User: The target is a radical SAM protein: MHPALLRQAAELSFNSGGCIKFDLKAWSEELHIALCGVSNKRTLENFTMLADYVKRRLTPPFLVASTLLIPGYIDKEEVSRIAAFISSLSPDIPYALLAFHPRFIMNDLPPTSKRHAQECLAEAKAQGLTNVRLGNINLLGDYY

The starting antibody Fv, numbered sequentially along each chain (HC and LC), is: VH: QVQLQESGPGLVKPSETLSLTCTVSGFSHPIFLNHWVRQAPGKGLEWLGVIYGSGYTYYNTPFTSRLTISVDTSKNQFSLKLSSVTAADTAVYYCARSPSSAIDHWGQGTLVTVSS VL: EIVLTQSPDFQSVTPKEKVTITCRASQSVGFFLHWYQQKPDQSPKLLIKHINELQSGIPSRFSGSGSGTDFTLTINSLEAEDAATYYCQQDYDLPYTFGQGTKLEIK

Here is the predicted structure of the unmutated complex.
């Protein structure tokens, strides 16, 4: 998105009390291209721009990040790098780690295991984020 | 910790191309914007343009037809080319870096004189 | 394009006095308004980010205030080393722009 258009959209959401939910799919550019078909460079630039607003309104949160925990692709090392990036912008940005369930895309993969989710949660907290949570926790199990 | 250093010829003939390189050393945040800013003798600061890590560029309106900003990530450098220069392009040229907002690192500046 | 107009263009000031420099934007810039100091023959230095965020290493006598279109840089007790040219700058919308500058001299 053109930087000026992103600022306009951010201002509208910020002034209306809205929340931007921002999906950070992968840190590695190669992995991001494999999962999404495009580079993550613009995505990371856009997230960084939106982070400028965070300290101007901490409650309710303006910006919330999320990552889908795709087995075999998004491991604790990827989460660690994403969380370090988020924390470098603001440790107060909420970060949700979402359980994966193979319904439509990648239906040959297992759901996210409880162990996988817990390892990622620990790594994200270790990077200094003050608000990390697991989402879709009803999908977790001992798959691997 | 981040340091920026401009380099290039200090004298350029009218109608030719002004070419400068900014070498970046030290560690910074992985996402940043690279800027060029100039200052004519005795005048104020003039923002020329920006290049993002994604390769997106934006040039100030008077320079859209003459300015090219590029990046060489392998050398940790970004550059400026300003074509068809005149005496009005005589200035100190600064390379600079910001995160998403506010230019927090500046080069020392290099004077470029356009004279025959 | 967003035009930033500073006032005054020039001011001669006695040490220990309070100095106020204003910056008016032709349209709202939100909080994306920054202040830079430039001493003779030196590069600009970021003083204040996002209206009022004092940068590390900048003396507490500097402060910023304002909103939307009207912004102020204040030096509460001027020191001799504060003789410089001061610029406001917006990065709310492209192209980014600077104010024309305010030169402070010591009487």
């Amino acid at each position: 998105m053109h930087p000026a258009l992103l600022r306009q959209a951010a201002e509208l959401s910020f002034n209306s009390g809205g929340c931007i939910k921002f999906d950070l799919k992968a840190w590695s550019e190669e992995l991001h291209i494999a999962l999404c078909g495009v580079s993550n460079k613009r995505t990371l630039e856009n997230f960084t721009m939106l982070a400028d607003y965070v300290k101007r309104r901490l409650t309710p949160p303006f910006l919330v990040a999320s990552t889908l925990l795709i087995p075999g692709y998004i491991d604790k090392e990827e989460v660690s790098r994403i969380a370090a990036f988020i924390s470098s912008l603001s440790p107060d940005i909420p970060y949700a780690l979402l359980a994966f369930h193979p319904r439509f895309i990648m239906n040959d993969l297992p759901p996210t295991s409880k162990r996988h989710a817990q390892e990622c949660l620990a790594e994200a907290k270790a990077q200094g984020l003050t608000n990390v949570r697991l989402g879709n926790i009803n999908l977790l199990g001992d798959y691997y | 910790q981040v340091q920026l250093q401009e380099s290039g010829p200090g004298l350029v003939k009218p109608s030719e191309t002004l070419s400068l390189t900014c070498t970046v050393s030290g560690f910074s945040h992985p996402i940043f914007l690279n800027h060029w800013v100039r200052q004519a003798p005795g005048k104020g600061l003039e923002w020329l343009g920006v290049i993002y890590g994604s390769g997106y560029t934006y040039y100030n309106t008077p320079f859209t037809s003459r300015l090219t900003i590029s990046v060489d990530t392998s050398k940790n450098q970004f550059s400026l080319k300003l074509s068809s220069v005149t005496a009005a392009d005589t200035a100190v040229y600064y390379c600079a870096r910001s995160p998403s907002s506010a230019i927090d690192h500046w080069g020392q500046g290099t004077l470029v004189t356009v004279s025959s | 394009e967003i035009v930033l107009t500073q006032s005054p263009d020039f001011q001669s000031v006695t040490p220990k006095e309070k100095v106020t420099i204003t910056c008016r934007a032709s349209q709202s810039v939100g909080f994306f308004l920054h202040w830079y100091q430039q001493k003779p023959d030196q590069s600009p230095k970021l003083l204040i980010k996002h209206i009022n965020e004092l940068q590390s290493g900048i003396p507490s006598r500097f402060s910023g205030s304002g909103s939307g279109t009207d912004f102020t840089l204040t030096i509460n007790s001027l020191e001799a080393e504060d003789a410089a040219t001061y610029y406001c700058q917006q990065d709310y919308d492209l192209p980014y722009t600077f104010g024309q500058g305010t030169k402070l001299e010591i009487k």

All structures and outcomes here are computed, with no experiment behind them.

Does combining HC p.Ser54Arg and p.Ser101Thr with LC p.His50Gly and p.Tyr92Arg make the binder less effective?

Reply: Yes, far less effective in the prediction. In the starting design, HC Ser54 hydrogen-bonds to target Glu45, while LC His50 and Tyr92 rest against target Asp52 and Glu11, respectively. The variant cannot be placed reliably, so its contacts are unknown. Arginine may crowd the serine's site, and glycine leaves no side chain for packing.

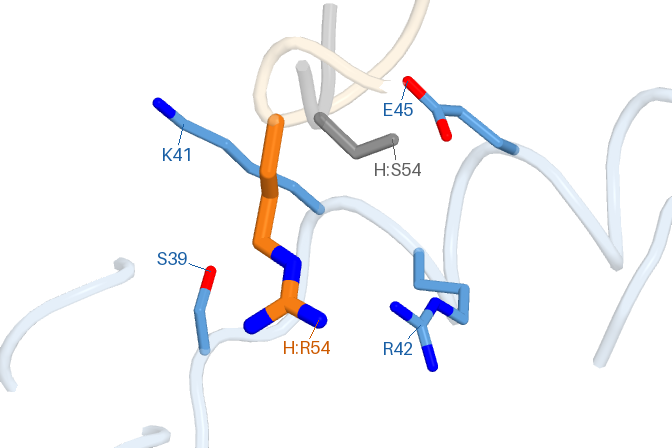
HC p.Ser54Arg is overlaid on the starting pose near target Lys41, Arg42 and Glu45, with the old side chain gray, the new orange and the target blue. Each close-up shows one of several predicted models, with close polar atoms joined by dashes; some don't hold up in repeat predictions, and the text doesn't count them.

User: Rate HC p.Ser54Gly and p.Ser100Glu with LC p.Leu94Ile.

Reply: Most likely very harmful, with no dependable binding mode predicted. HC Ser100 sits against target Thr48 and Met49 and hydrogen-bonds to Asp52, which could repel a glutamate. Glycine also removes the HC Ser54 hydroxyl beside target Glu45. LC Leu94 only grazes target His2.

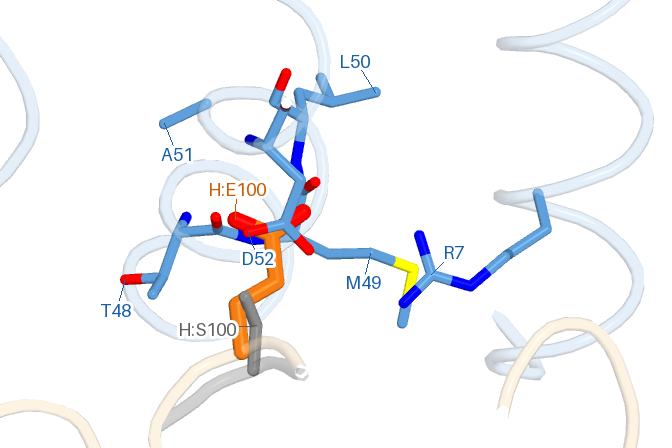
HC p.Ser100Glu is overlaid on the starting pose near target Thr48, Met49 and Asp52.

User: How would a design with HC p.Tyr52Ile and p.Ser54Gln plus LC p.Phe31Glu and p.Asn52Trp fare?

Reply: Likely far worse than the start, and its modelled position is uncertain. Two interface rings disappear: HC Tyr52 against target Pro3 and Glu45, and LC Phe31 against target Asp52, Tyr53 and Arg56. Lost packing is a plausible cause, though no edit is isolated.

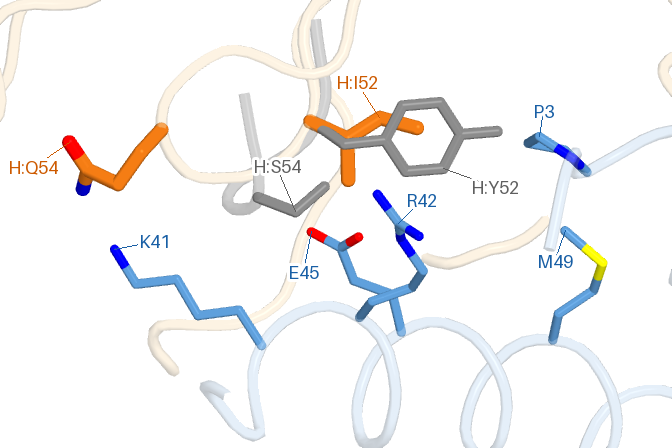
HC p.Tyr52Ile and p.Ser54Gln are overlaid on the starting pose near target Pro3, Arg42 and Glu45.

User: Do HC p.His29Met, p.Tyr56Ser and p.Ser101Asp with LC p.Phe32His make a better binder?

Reply: No, a much worse one is predicted, with no settled placement. Originally, HC His29 hydrogen-bonds to target Ser88, HC Tyr56 to target His2, and LC Phe32 covers target Arg7, Asp52 and Tyr53. All three change, and HC Asp101 may bring an unwelcome charge near target Asp52.

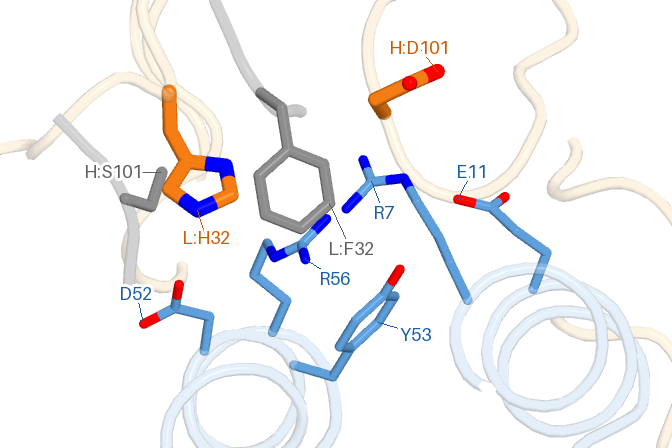
LC p.Phe32His and HC p.Ser101Asp appear with target Arg7, Asp52 and Tyr53.

User: Is HC p.Ser100Asp with LC p.Ile51Asp a help, a hindrance or neither?

Reply: A major predicted hindrance, leaving no trustworthy complex. LC Ile51 only brushes target Arg56, so suspicion falls more on HC position 100 in CDR-H3. There, a hydroxyl that can donate a hydrogen bond to target Asp52 becomes a carboxylate likely to repel it.

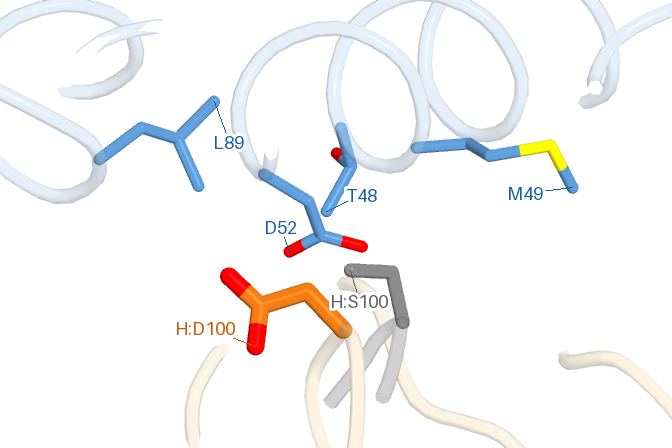
HC p.Ser100Asp is overlaid on the starting pose beside target Thr48, Met49 and Asp52.

User: Is a design with HC p.Tyr52Phe, p.Ser54Asp and p.Ser101Phe plus LC p.Glu53Gln predicted to bind better?

Reply: No, predicted far worse, so the start remains the working design. HC Asp54 would put an acid beside target Glu45, HC Phe101 adds bulk near target Arg7, and LC Gln53 cannot keep the salt bridge to target Lys55. Without a credible structure, these effects cannot be separated.

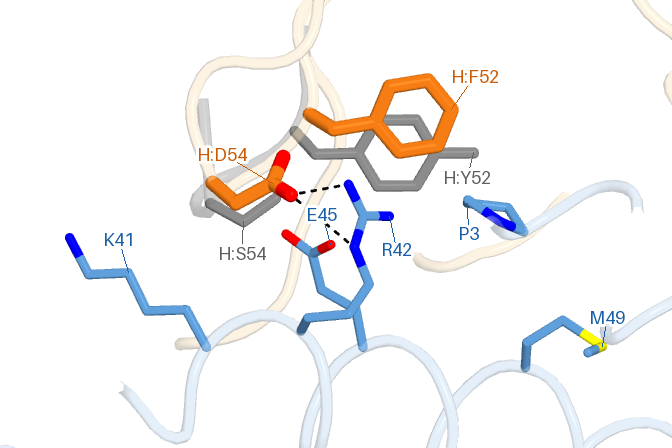
HC p.Ser54Asp and p.Tyr52Phe appear with target Pro3, Arg42 and Glu45.

User: Does HC p.Tyr58Glu with LC p.Glu53Gln render the binder less effective?

Reply: No, it is predicted to be more effective, and both edits enter the working design. HC Tyr58 in CDR-H2 has no stable contact, and its replacement just reaches target His2. LC position 53 loses its salt bridge to target Lys55, and LC Phe32 loses its packing against target Asp52. These contacts do not explain the gain.

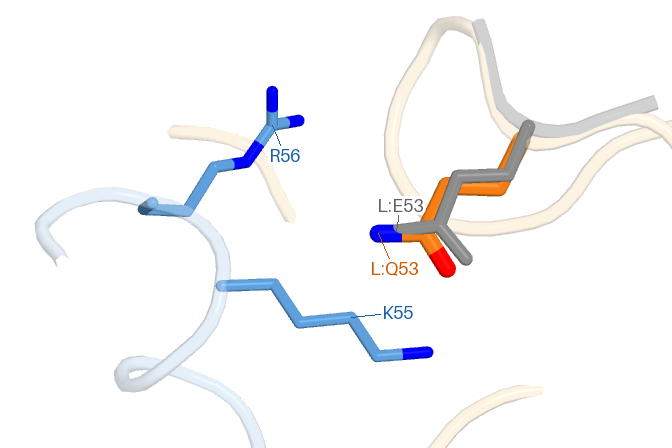
LC p.Glu53Gln appears with target Lys55 and Arg56.

User: Rate HC p.Ile31Leu with LC p.Phe32Trp.

Reply: Harmful, the prediction suggests, so neither is kept. The larger LC Trp32 reaches target Met49 and hydrogen-bonds to Tyr53, while LC Asp91 gains a salt bridge to target Arg7. However, HC Leu31 loses target Thr48, and HC His29 loses its hydrogen bond to target Ser88. Leucine branches farther from the backbone than isoleucine and may fit this helical surface less well.

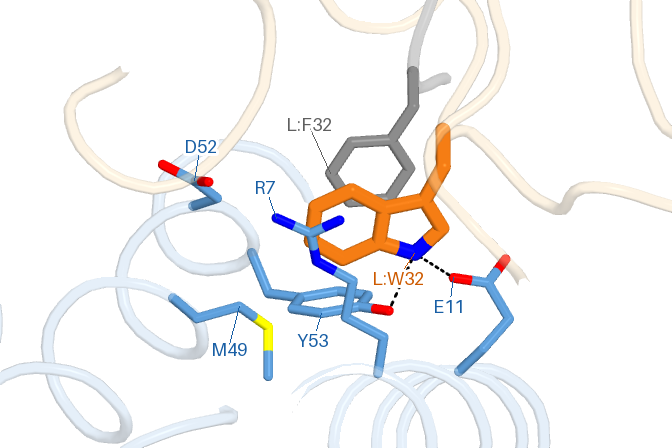
LC p.Phe32Trp appears with target Arg7, Met49 and Tyr53.

User: How would HC p.Ile31Val with LC p.Ile51Ala and p.Tyr92Phe fare against the working design?

Reply: It is expected to fare better, and all three edits carry forward. HC Val31, branched like isoleucine, keeps target Leu44, Glu45, Thr48 and Phe85, and neighbouring HC Pro30 now meets that phenylalanine too. LC Phe92, lacking the hydroxyl, lies against target Arg7 as well as Glu11. LC Ala51 stays peripheral, and LC Phe32 regains target Asp52. Closer packing may account for the improvement.

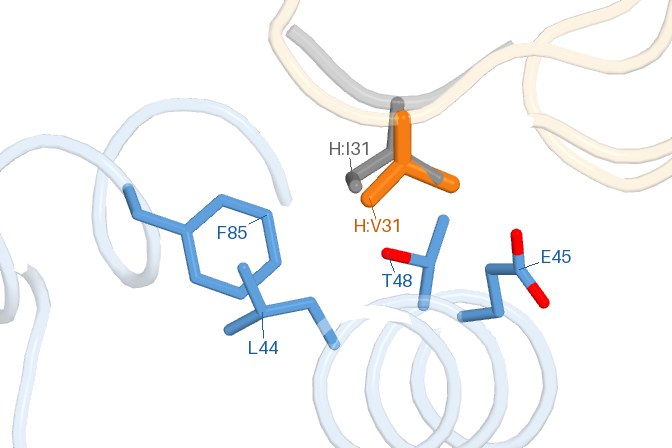
HC p.Ile31Val appears with target Leu44, Glu45, Thr48 and Phe85.

User: Does HC p.Val31Ile with LC p.Gln53Glu make a better binder?

Reply: No, it is predicted to be about the same, so the working design stands. HC Ile31 touches the same residues as valine. LC Glu53 restores the salt bridge to target Lys55, while HC Pro30 leaves target Phe85. The effects may be small or may cancel.

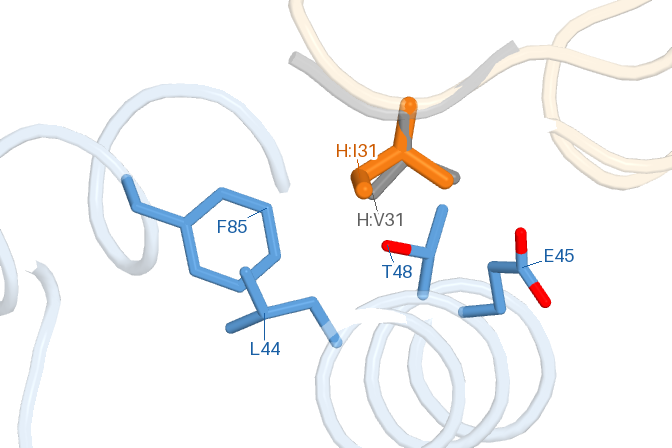
HC p.Val31Ile appears with target Leu44, Glu45, Thr48 and Phe85.

User: What is your verdict on HC p.Val31Ile and p.Glu58Tyr with LC p.Phe92Tyr?

Reply: A large hindrance to predicted binding. LC Tyr92 keeps target Arg7 but trades Glu11 for Gln8. HC Tyr58 hardly reaches target His2, HC Tyr56 stops packing against that histidine, and HC Pro30 loses target Phe85. These modest shifts do not fully explain so large a drop.

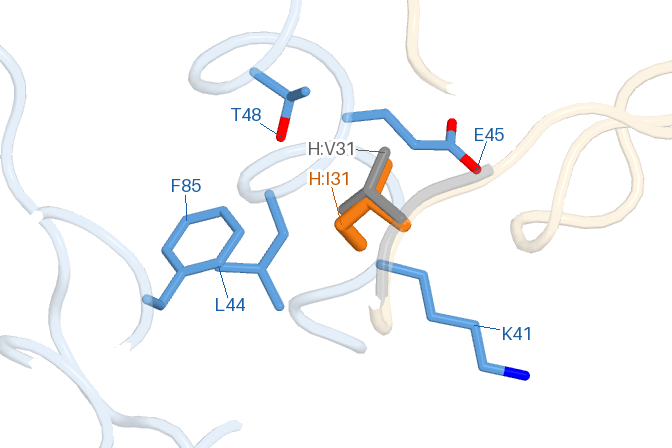
HC p.Val31Ile appears with target Lys41, Leu44, Glu45, Thr48 and Phe85.

User: Is a design with LC p.Phe32Tyr, p.Asn52Asp, p.Gln53Glu and p.Phe92Asn predicted to be better?

Reply: No, predicted far worse, with no convincing bound arrangement. LC Phe32 lies against target Asp52 and Tyr53, where an added hydroxyl may fit poorly. Small, polar asparagine probably cannot replace the broad face that LC Phe92 offers target Arg7 and Glu11.

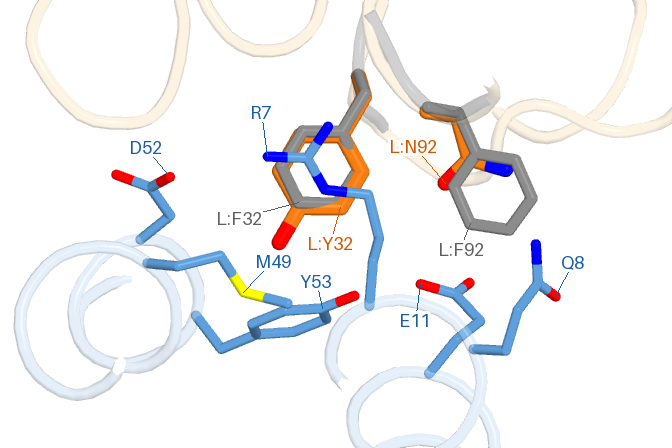
LC p.Phe32Tyr and p.Phe92Asn are overlaid on the working design's pose near target Arg7, Glu11, Asp52 and Tyr53.

User: Do HC p.Val31Ile, p.Tyr56Glu and p.Glu58Tyr with LC p.Gln53Glu make the binder less effective?

Reply: No, more effective as modelled, and this becomes the working design. HC position 56 gives up target His2 and Pro3 for a salt bridge to target Arg42, while HC Tyr58 takes over the vacated patch. HC Ile31 keeps valine's partners, and LC Glu53 pairs with target Lys55. Those last two edits were neutral together, so the gain probably comes from the CDR-H2 pair, which adds a charge match while retaining aromatic packing.

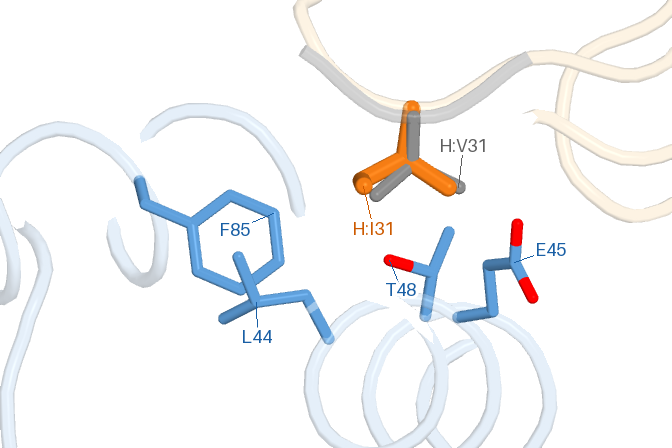
HC p.Val31Ile is shown beside target Leu44, Glu45, Thr48 and Phe85.

User: Rate HC p.Ser100Ala with LC p.Phe31Met and p.Leu94Phe.

Reply: Most likely harmful to predicted binding, so none is kept. HC Ala100 still fits against target Thr48 and Met49 and gains a backbone hydrogen bond to target Arg7, but loses the serine's bonds to target Asp52 and the Thr48 backbone. LC Met31 adds contact with target Asp52, and LC Phe94 with target His2 and Pro3. Meanwhile, LC Phe32 leaves target Asp52, and LC Asn52 loses its hydrogen bond to target Arg56. The lost polar contacts may outweigh the new packing.

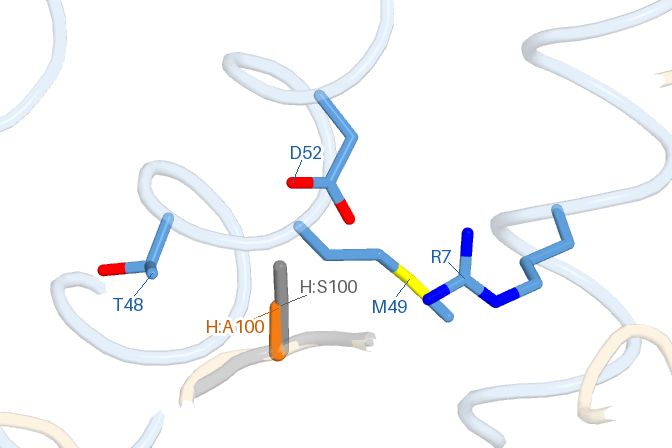
HC p.Ser100Ala appears with target Arg7, Thr48, Met49 and Asp52.

User: Which design is best overall, and what does this target want?

Reply: The best carries HC p.Tyr56Glu with LC p.Ile51Ala and p.Tyr92Phe, and is predicted to bind far better than the start: VH: QVQLQESGPGLVKPSETLSLTCTVSGFSHPIFLNHWVRQAPGKGLEWLGVIYGSGETYYNTPFTSRLTISVDTSKNQFSLKLSSVTAADTAVYYCARSPSSAIDHWGQGTLVTVSS VL: EIVLTQSPDFQSVTPKEKVTITCRASQSVGFFLHWYQQKPDQSPKLLIKHANELQSGIPSRFSGSGSGTDFTLTINSLEAEDAATYYCQQDFDLPYTFGQGTKLEIK

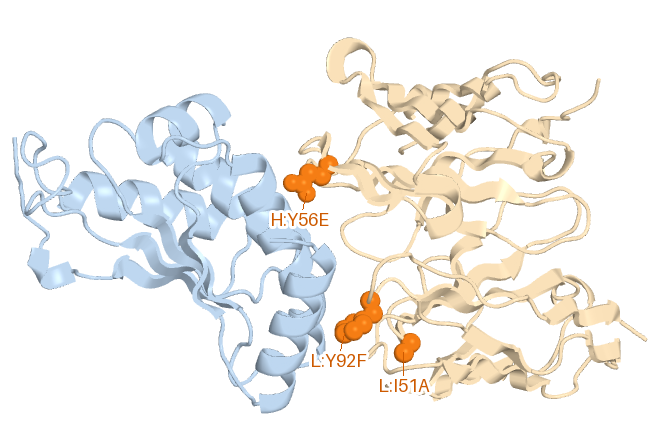
The final complex shows the target in pale blue and the binder in pale orange, with side chains that differ from the start as orange spheres.

The predictions favor small hydroxyl side chains facing the target's helical acids: HC Ser54 at target Glu45 and HC Ser100 at target Asp52. HC position 31 suits isoleucine or valine against target Leu44, Thr48 and Phe85.

They also favor rings around this core: HC Tyr52 and Tyr58 near target Pro3, and phenylalanines at LC positions 31, 32 and 92 across target Arg7, Glu11, Tyr53 and Arg56. HC Glu56, alongside HC Tyr58, complements target Arg42, whereas the salt bridge to target Lys55 appears optional.

Designs that replace either core serine, especially with an acid, or make those LC phenylalanines more polar fare poorly. Because the edits come in groups, these are patterns to avoid rather than proven effects of single residues.